# Designing a minibinder against a bacterial decarboxylase

How can a small protein grip a helical surface where greasy side chains lie among charged ones? This site on bacterial 2-oxo-4-hydroxy-4-carboxy-5-ureidoimidazoline decarboxylase presents a methionine, a tryptophan and alanines, bordered by glutamates, lysines and arginines. A binder has to cover the nonpolar patch while leaving those charges paired or in water. All structures and outcomes described here are computed rather than measured.

Target sequence: MSEVLARWNGLPQEEAVLQILPCCGSKSWAATMASKRPLHDEAALLAASDETWRGLGKTDWLEAFESHPRIGEMPAEEVAGGQSSSWSAEEQQKASTPDEALQMALKWGNREYEQKFGRIFIVCATEKSASEILEILRRRLHNDQATELREASEEQRQIMHIRLKKWITG

Starting binder: MTEEQRRFYEAVRRVFERALEAGASEDELIEIHDRKVEEFVSLFARGLSPEERERLRQQAREMLRDMALSLLKEYLRRRRRR

Co-folded model of the target and the binder:
């Protein structure tokens, strides 16, 4: 068992919530995860995350989505912050590009997405180029509201897996 | 697409080209785009149902976005060949 996970299992509820919250950004998710303790290994942790995430409502999903920076707009104006901000920068590392036309296309795409769906575009950016992310964004712009909410939720779930794995190894 | 619509798009192409030559920012290009989409709808959606008008607006939005981005890409390529 990870030393981080073992220690977290033993924390008071309020402390456990605060420590795991950066992995998702939803307070309800973090509280439910802490209530499911003890979680005995990485597989149990990830399974509990999936169960908890799928059991949340739209408002909780939207809270989590709002915790992310826009894709392609980091690190130029990165806001100093805690662990969540550091992970966001790492997650977008391959998506950084000096190509001004591609930067503009992403900025334009983010604005179109926000105008259509009322929230920022959520994608698991790990190991994806700016070009690949733009292609995904343009495809998802054609989704209806319900389909896109489900797709954004699945991307968030994948981001949470990456963050939980980093968190317990750290 | 009608001949009048094609002439509209050709005119907008020139507007984007002039803006790029004048050093327009990304936000200025988007502002031009948004204004030209509404101008297109004003000229060509007269008498259409609300649903048809929205379909035409979406068509113009995508066409003009692709035009602006294509022109930006070409403009940046030309400036790098000094």
């Amino acid at each position: 068992m990870s030393e981080v996970l073992a220690r977290w299992n033993g924390l008071p509820q309020e402390e456990a919530v605060l420590q795991i919250l950066p992995c998702c950004g939803s307070k309800s998710w973090a509280a439910t995860m802490a209530s499911k303790r003890p979680l005995h290994d990485e597989a149990a942790l990830l399974a509990a995350s999936d169960e908890t995430w799928r059991g949340l409502g739209k408002t909780d999903w939207l809270e989590a989505f709002e915790s992310h920076p826009r894709i392609g707009e980091m690190p130029a104006e990165e806001v100093a912050g805690g662990q969540s901000s550091s992970w966001s920068a790492e997650e977008q590392q391959k998506a950084s590009t000096p190509d001004e036309a591609l930067q503009m296309a992403l900025k334009w795409g983010n604005r179109e997405y926000e105008q259509k769906f009322g929230r920022i575009f959520i994608v698991c950016a790990t190991e994806k180029s700016a070009s690949e992310i733009l292609e995904i964004l343009r495809r998802r712009l054609h989704n209806d509201q319900a389909t896109e909410l489900r797709e954004a939720s699945e991307e968030q779930r994948q981001i949470m897996h990456i963050r939980l794995k980093k968190w317990i190894t750290g | 697409m009608t001949e009048e619509q094609r002439r509209f798009y050709e005119a907008v192409r020139r507007v984007f080209e002039r803006a790029l030559e004048a050093g327009a920012s990304e936000d200025e290009l988007i502002e031009i785009h948004d204004r030209k989409v509404e101008e297109f709808v004003s000229l060509f959606a007269r008498g259409l149902s609300p649903e048809e008008r929205e379909r035409l607006r979406q068509q113009a939005r995508e066409m003009l976005r692709d035009m602006a981005l294509s022109l930006l890409k070409e403009y940046l390529r030309r400036r790098r060949r000094r």

The binder has 82 residues, so every residue numbered 100 or higher belongs to the target. At the start, I30 and H33 on the binder's second helix and R65, A68 and L69 on its third surround the target's W108. Nearby, L72 rests against M104, while E26 and D27 form salt bridges with K107. Each candidate is made from the parent sequence, meaning the best design so far, and compared with it.

Candidate 1. Predicted consequence of E62H: greatly weakened binding. E62, on the third helix, only grazes the target's H142, and with histidine there the binder cannot be placed reliably. So faint a contact does not explain so large a loss.

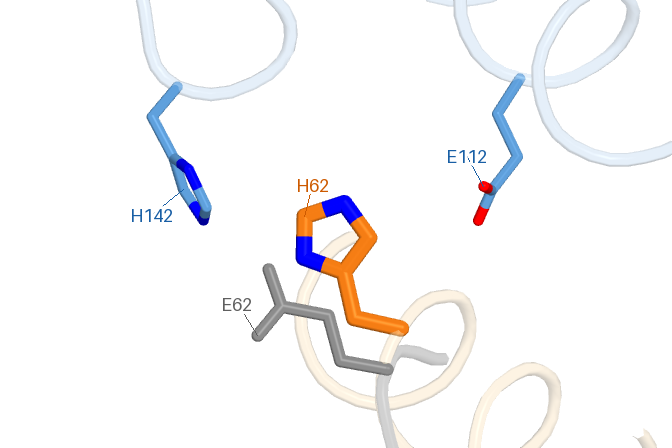
E62H near the target's E112 and H142, with the old side chain in gray, the new one in orange and target residues in blue. In every panel, a dashed line is a polar contact in that particular model; the text counts only contacts that most of the models share.

Candidate 2. Put simply, L29R+A68I is predicted to make this binder stick much less tightly. In the parent, L29 on the second helix brushes M104 and W108, and A68 sits against W108. The candidate has no dependable docked structure. Either added charge or added bulk could disturb this nonpolar patch, but their effects cannot be separated.

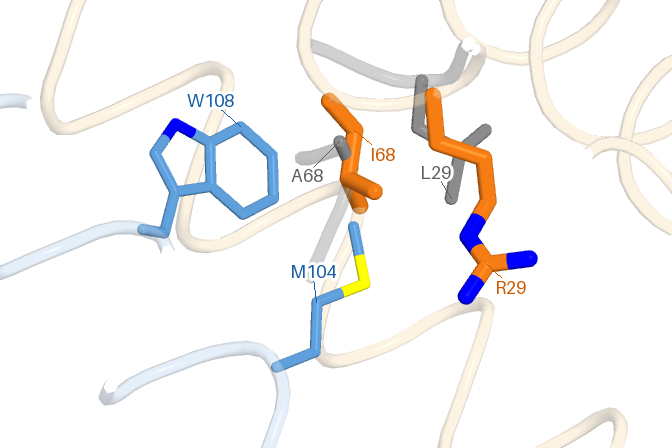
L29R+A68I with the target's M104 and W108.

Candidate 3. L76A is likely a setback for modelled binding. L76, late in the third helix, lies against E100 and A101, whereas alanine makes no lasting contact. Elsewhere, I30 leaves M104, L29 settles against W108 and D34 gains a hydrogen bond to Q115. The cost may come from this wider rearrangement.

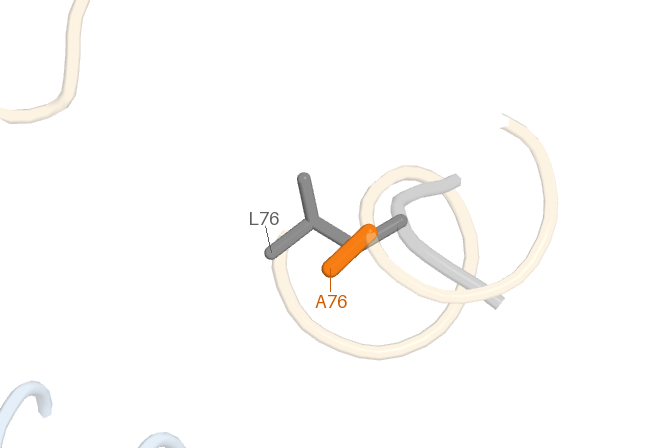
L76A, with the old binder laid onto the new pose and no target residue close enough to draw.

Candidate 4. Expected consequence of L29F: weakened binding. Leucine's light touch on M104 and W108 gives way to an uncertain binding arrangement. A rigid ring may fit poorly in the space that leucine occupies. The starting design remains the parent sequence.

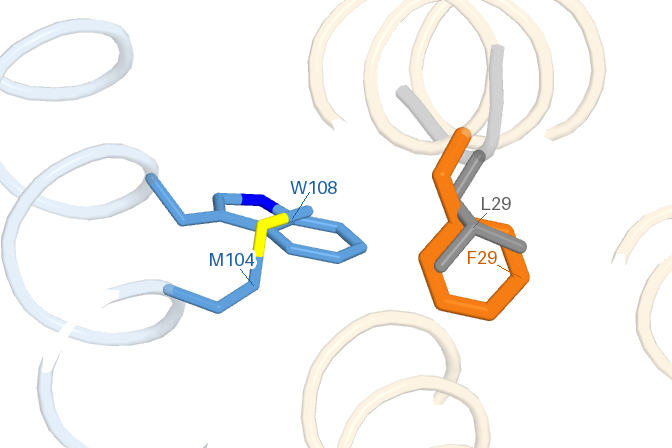
L29F with the target's M104 and W108.

Candidate 5. Put simply, Q58F makes the binder stick more tightly in the prediction. Q58, on the third helix, has no regular partner, but phenylalanine lies against the target's H142, and R61 gains a hydrogen bond to Q115. The ring plausibly extends the interface by covering previously unused surface. Q58F enters the parent sequence.

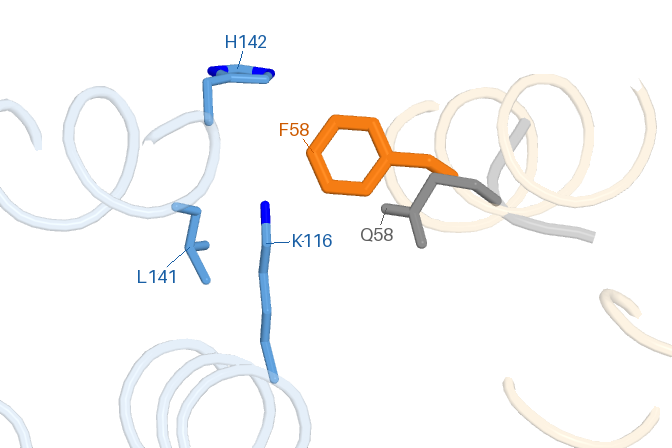
Q58F with the target's K116, L141 and H142.

Candidate 6. L76M is likely a step back for predicted binding. Methionine keeps leucine's contact with E100 but loses A101, while I30 picks up K107. These modest shifts offer no clear explanation, and leucine stays.

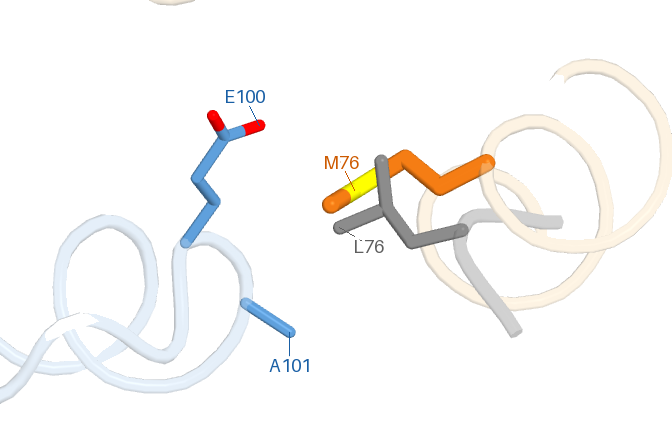
L76M with the target's E100 and A101.

Candidate 7. Computed consequence of E62Y: sharply weakened binding. In the current parent, E62 forms a hydrogen bond with H142. With tyrosine, no trustworthy complex emerges. Histidine fares similarly, which suggests that this position has trouble accommodating an aromatic ring.

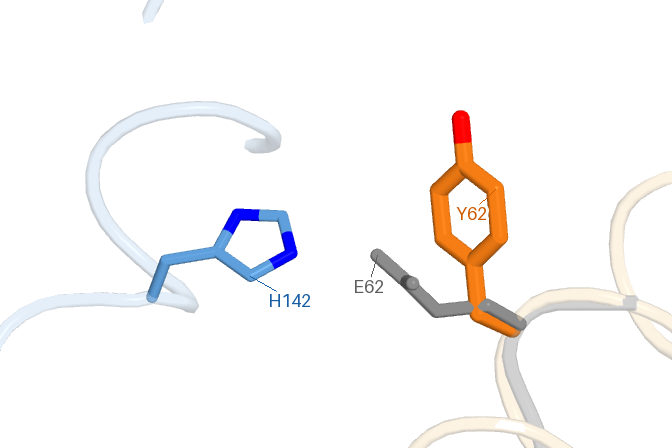
E62Y with the target's H142.

Candidate 8. In plain terms, L72Y is expected to tighten the binder's hold. Leucine on the third helix touches M104, while tyrosine keeps that contact and also reaches A101. Its broad ring probably covers more of the nonpolar patch, enough to outweigh a new approach between the negative charges of D34 and the target's E112. L72Y is carried forward.

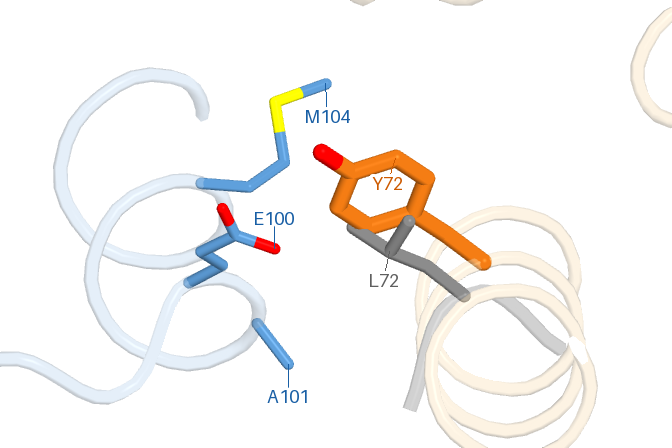
L72Y with the target's E100, A101 and M104.

Candidate 9. R61Y+A68M is likely a major setback for computed binding. Y61, on the third helix, touches E112 but gives up arginine's salt bridge to it and hydrogen bond to Q115. M68 still meets W108, as alanine does. Elsewhere, F58 loses contact with L141, and E62 its bond to H142. Lost polar pairing, crowding at W108 or both could be responsible, and neither mutation is kept.

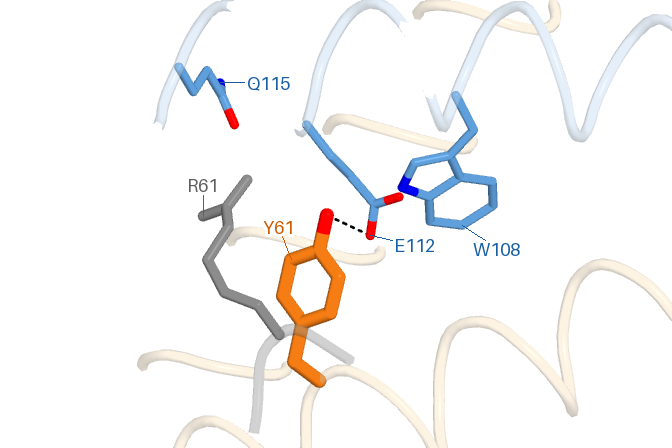
R61Y with the target's W108, E112 and Q115.

Candidate 10. Predicted consequence of E26D+I30F: strengthened binding. Both positions lie on the second helix. The shorter D26 retains the M104 contact and the K107 salt bridge, and now also nestles against that lysine. F30 keeps isoleucine's contacts with M104, W108 and R111, adding K107 and a backbone hydrogen bond to R111. Lysine and arginine have long hydrocarbon stems, which can make good neighbors for a ring.

The surroundings adjust too. L29 meets W108, and H33 forms a hydrogen bond with W108 and touches E112. The close approach of D34 to E112 disappears, as do the salt bridges from D27 to K107 and from R61 to E112. The mutations share the credit, and both join the parent sequence.

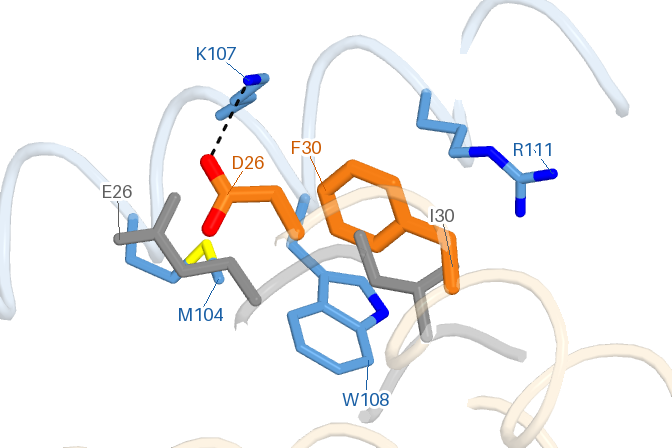
E26D+I30F with the target's M104, K107, W108 and R111.

Candidate 11. A68S is likely a severe setback for predicted binding. Serine still touches W108, and the binder's F16 now does too, but H33 loses its hydrogen bond to W108 and its contact with E112. A hydroxyl is costly to bury without a partner, so even this small addition may unsettle the fit around the tryptophan.

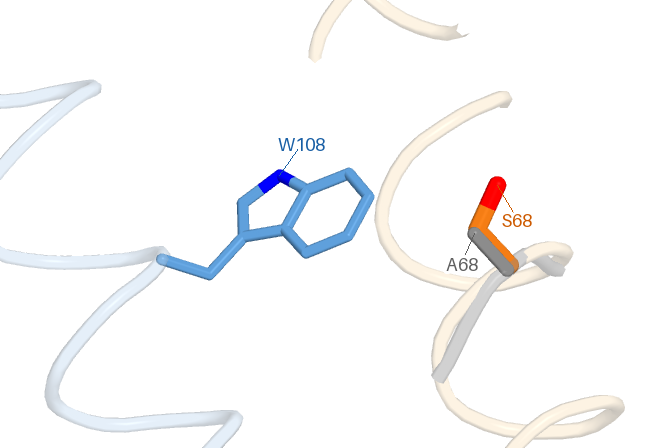
A68S with the target's W108.

Candidate 12. Put simply, E62T is predicted to leave the binder sticking about as before. Threonine gives up the hydrogen bond to H142 and finds no stable replacement. That bond therefore seems dispensable in this parent, and the earlier losses at position 62 more plausibly reflect the rings introduced. The parent keeps E62.

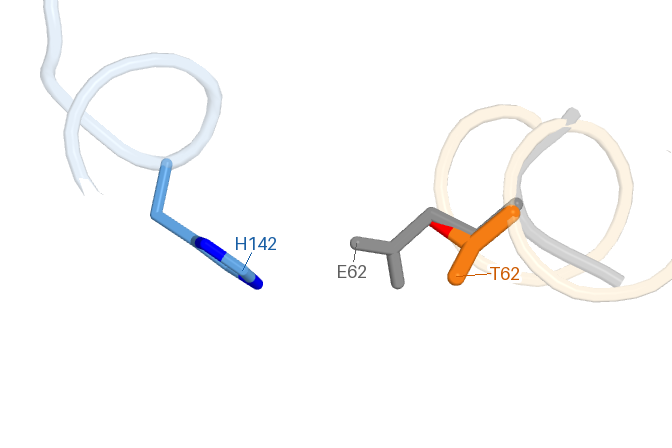
E62T with the target's H142.

Candidate 13. L76S is likely a wash for modelled binding. Serine only skims E100, where leucine rests on both E100 and A101. The contacts do not explain why serine is tolerated when alanine and methionine are not. Those candidates come from earlier parents, however, and the interface may now depend less on this position. L76 stays.

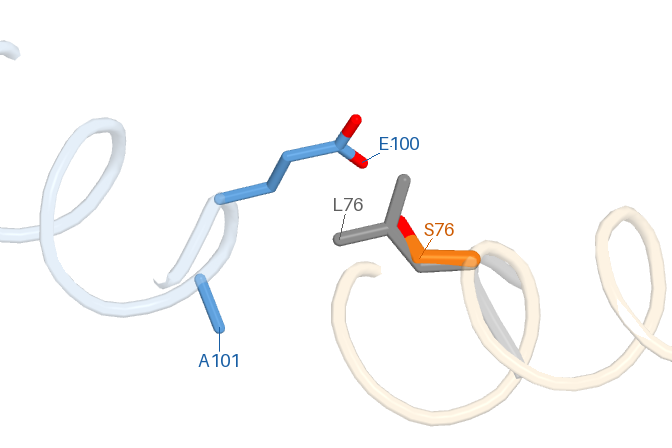
L76S with the target's E100 and A101.

Candidate 14. Expected consequence of L69G: much weaker binding. L69 lies against M104, A105 and W108 at the heart of the patch, and glycine holds none of them. F30 also slips off M104, and H33 loses its bond to W108 and its contact with E112, although D27 regains its salt bridge to K107. Glycine probably leaves a cavity and may also loosen the third helix.

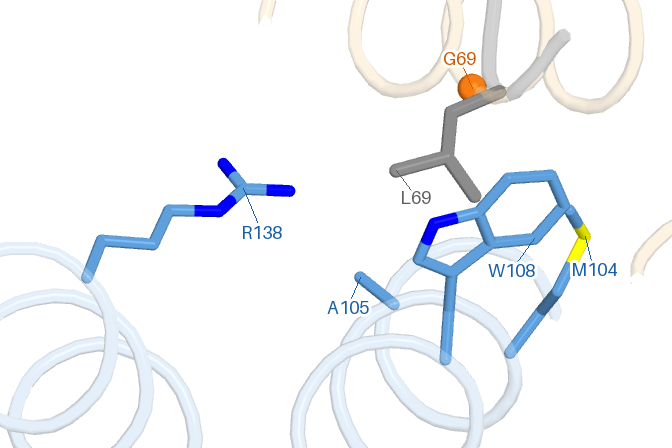
L69G with the target's M104, A105, W108 and R138.

Candidate 15. In short, R80K leaves the computed grip essentially unchanged. Near the end of the third helix, either side chain forms a salt bridge with the target's E100, so the two positive groups appear interchangeable. The parent retains arginine.

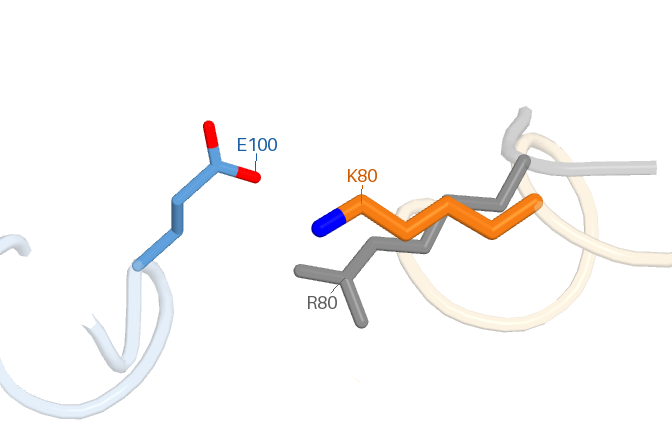
R80K with the target's E100.

Candidate 16. L76I is likely a wash for predicted affinity. Isoleucine maintains contact with E100 but not A101. As with serine, this suggests that the current parent can spare leucine's contact with A101. The mutation is not adopted.

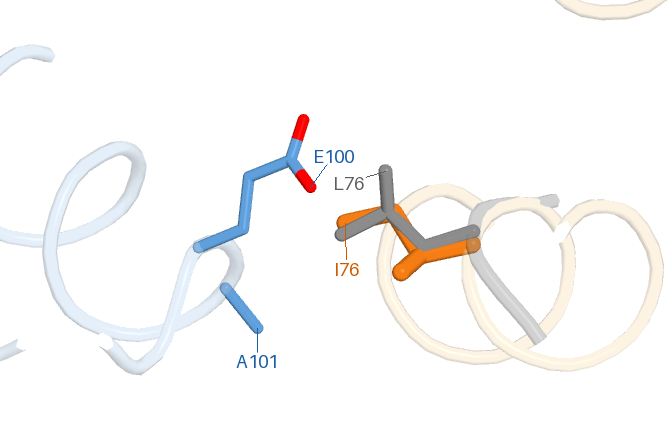
L76I with the target's E100 and A101.

Candidate 17. Modelled consequence of E28D: preserved binding. Neither side chain at this second-helix position engages the target consistently, and the charge is the same, so the interface presumably feels little difference. E28 remains.

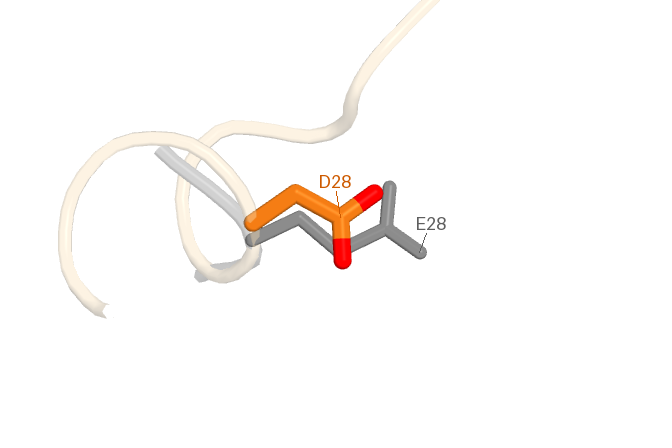
E28D, with no target residue close enough to draw.

The best design is candidate 10, which carries E26D+I30F+Q58F+L72Y. It is predicted to bind far better than the starting design, and its interface is modelled with confidence.

Final sequence: MTEEQRRFYEAVRRVFERALEAGASDDELFEIHDRKVEEFVSLFARGLSPEERERLRFQAREMLRDMALSLYKEYLRRRRRR

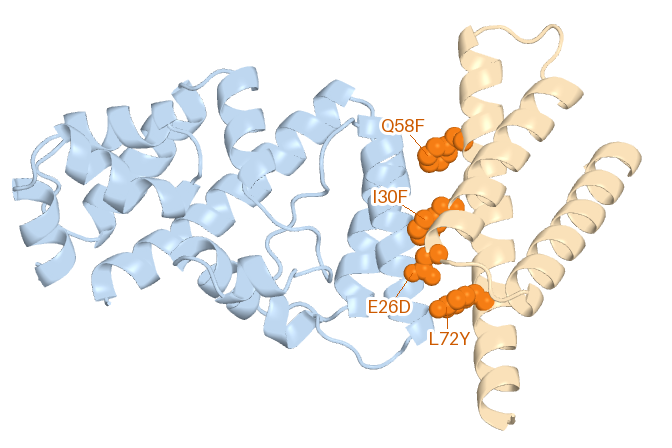
The whole final complex, with the target in pale blue, the binder in pale orange and side chains that differ from the start as orange spheres.

For this target, the predictions favor close nonpolar cover over A101, M104, A105 and W108. On the binder, that means leucine at 69, a small nonpolar alanine at 68, tyrosine at 72, and phenylalanine at 30, whose benefit is seen only together with aspartate at 26. L29 and the hydrogen-bonding H33 help enclose W108, while phenylalanine at 58 extends the interface to L141 and H142.

Around that core, the favored design matches charges: D26 with K107, D34 with R111, R65 with E112, and R79 and R80 with E100. In this design, lysine serves equally well at 80, position 62 tolerates threonine, and position 76 accepts serine or isoleucine, though leucine is the safer choice given the losses in earlier parents.

The predictions argue against removing the side chain at 69, adding a hydroxyl at 68, or placing an aromatic ring at 29 or 62. Larger residues at 68, arginine at 29 and tyrosine at 61 also warrant caution, although the evidence against them comes only from paired mutations.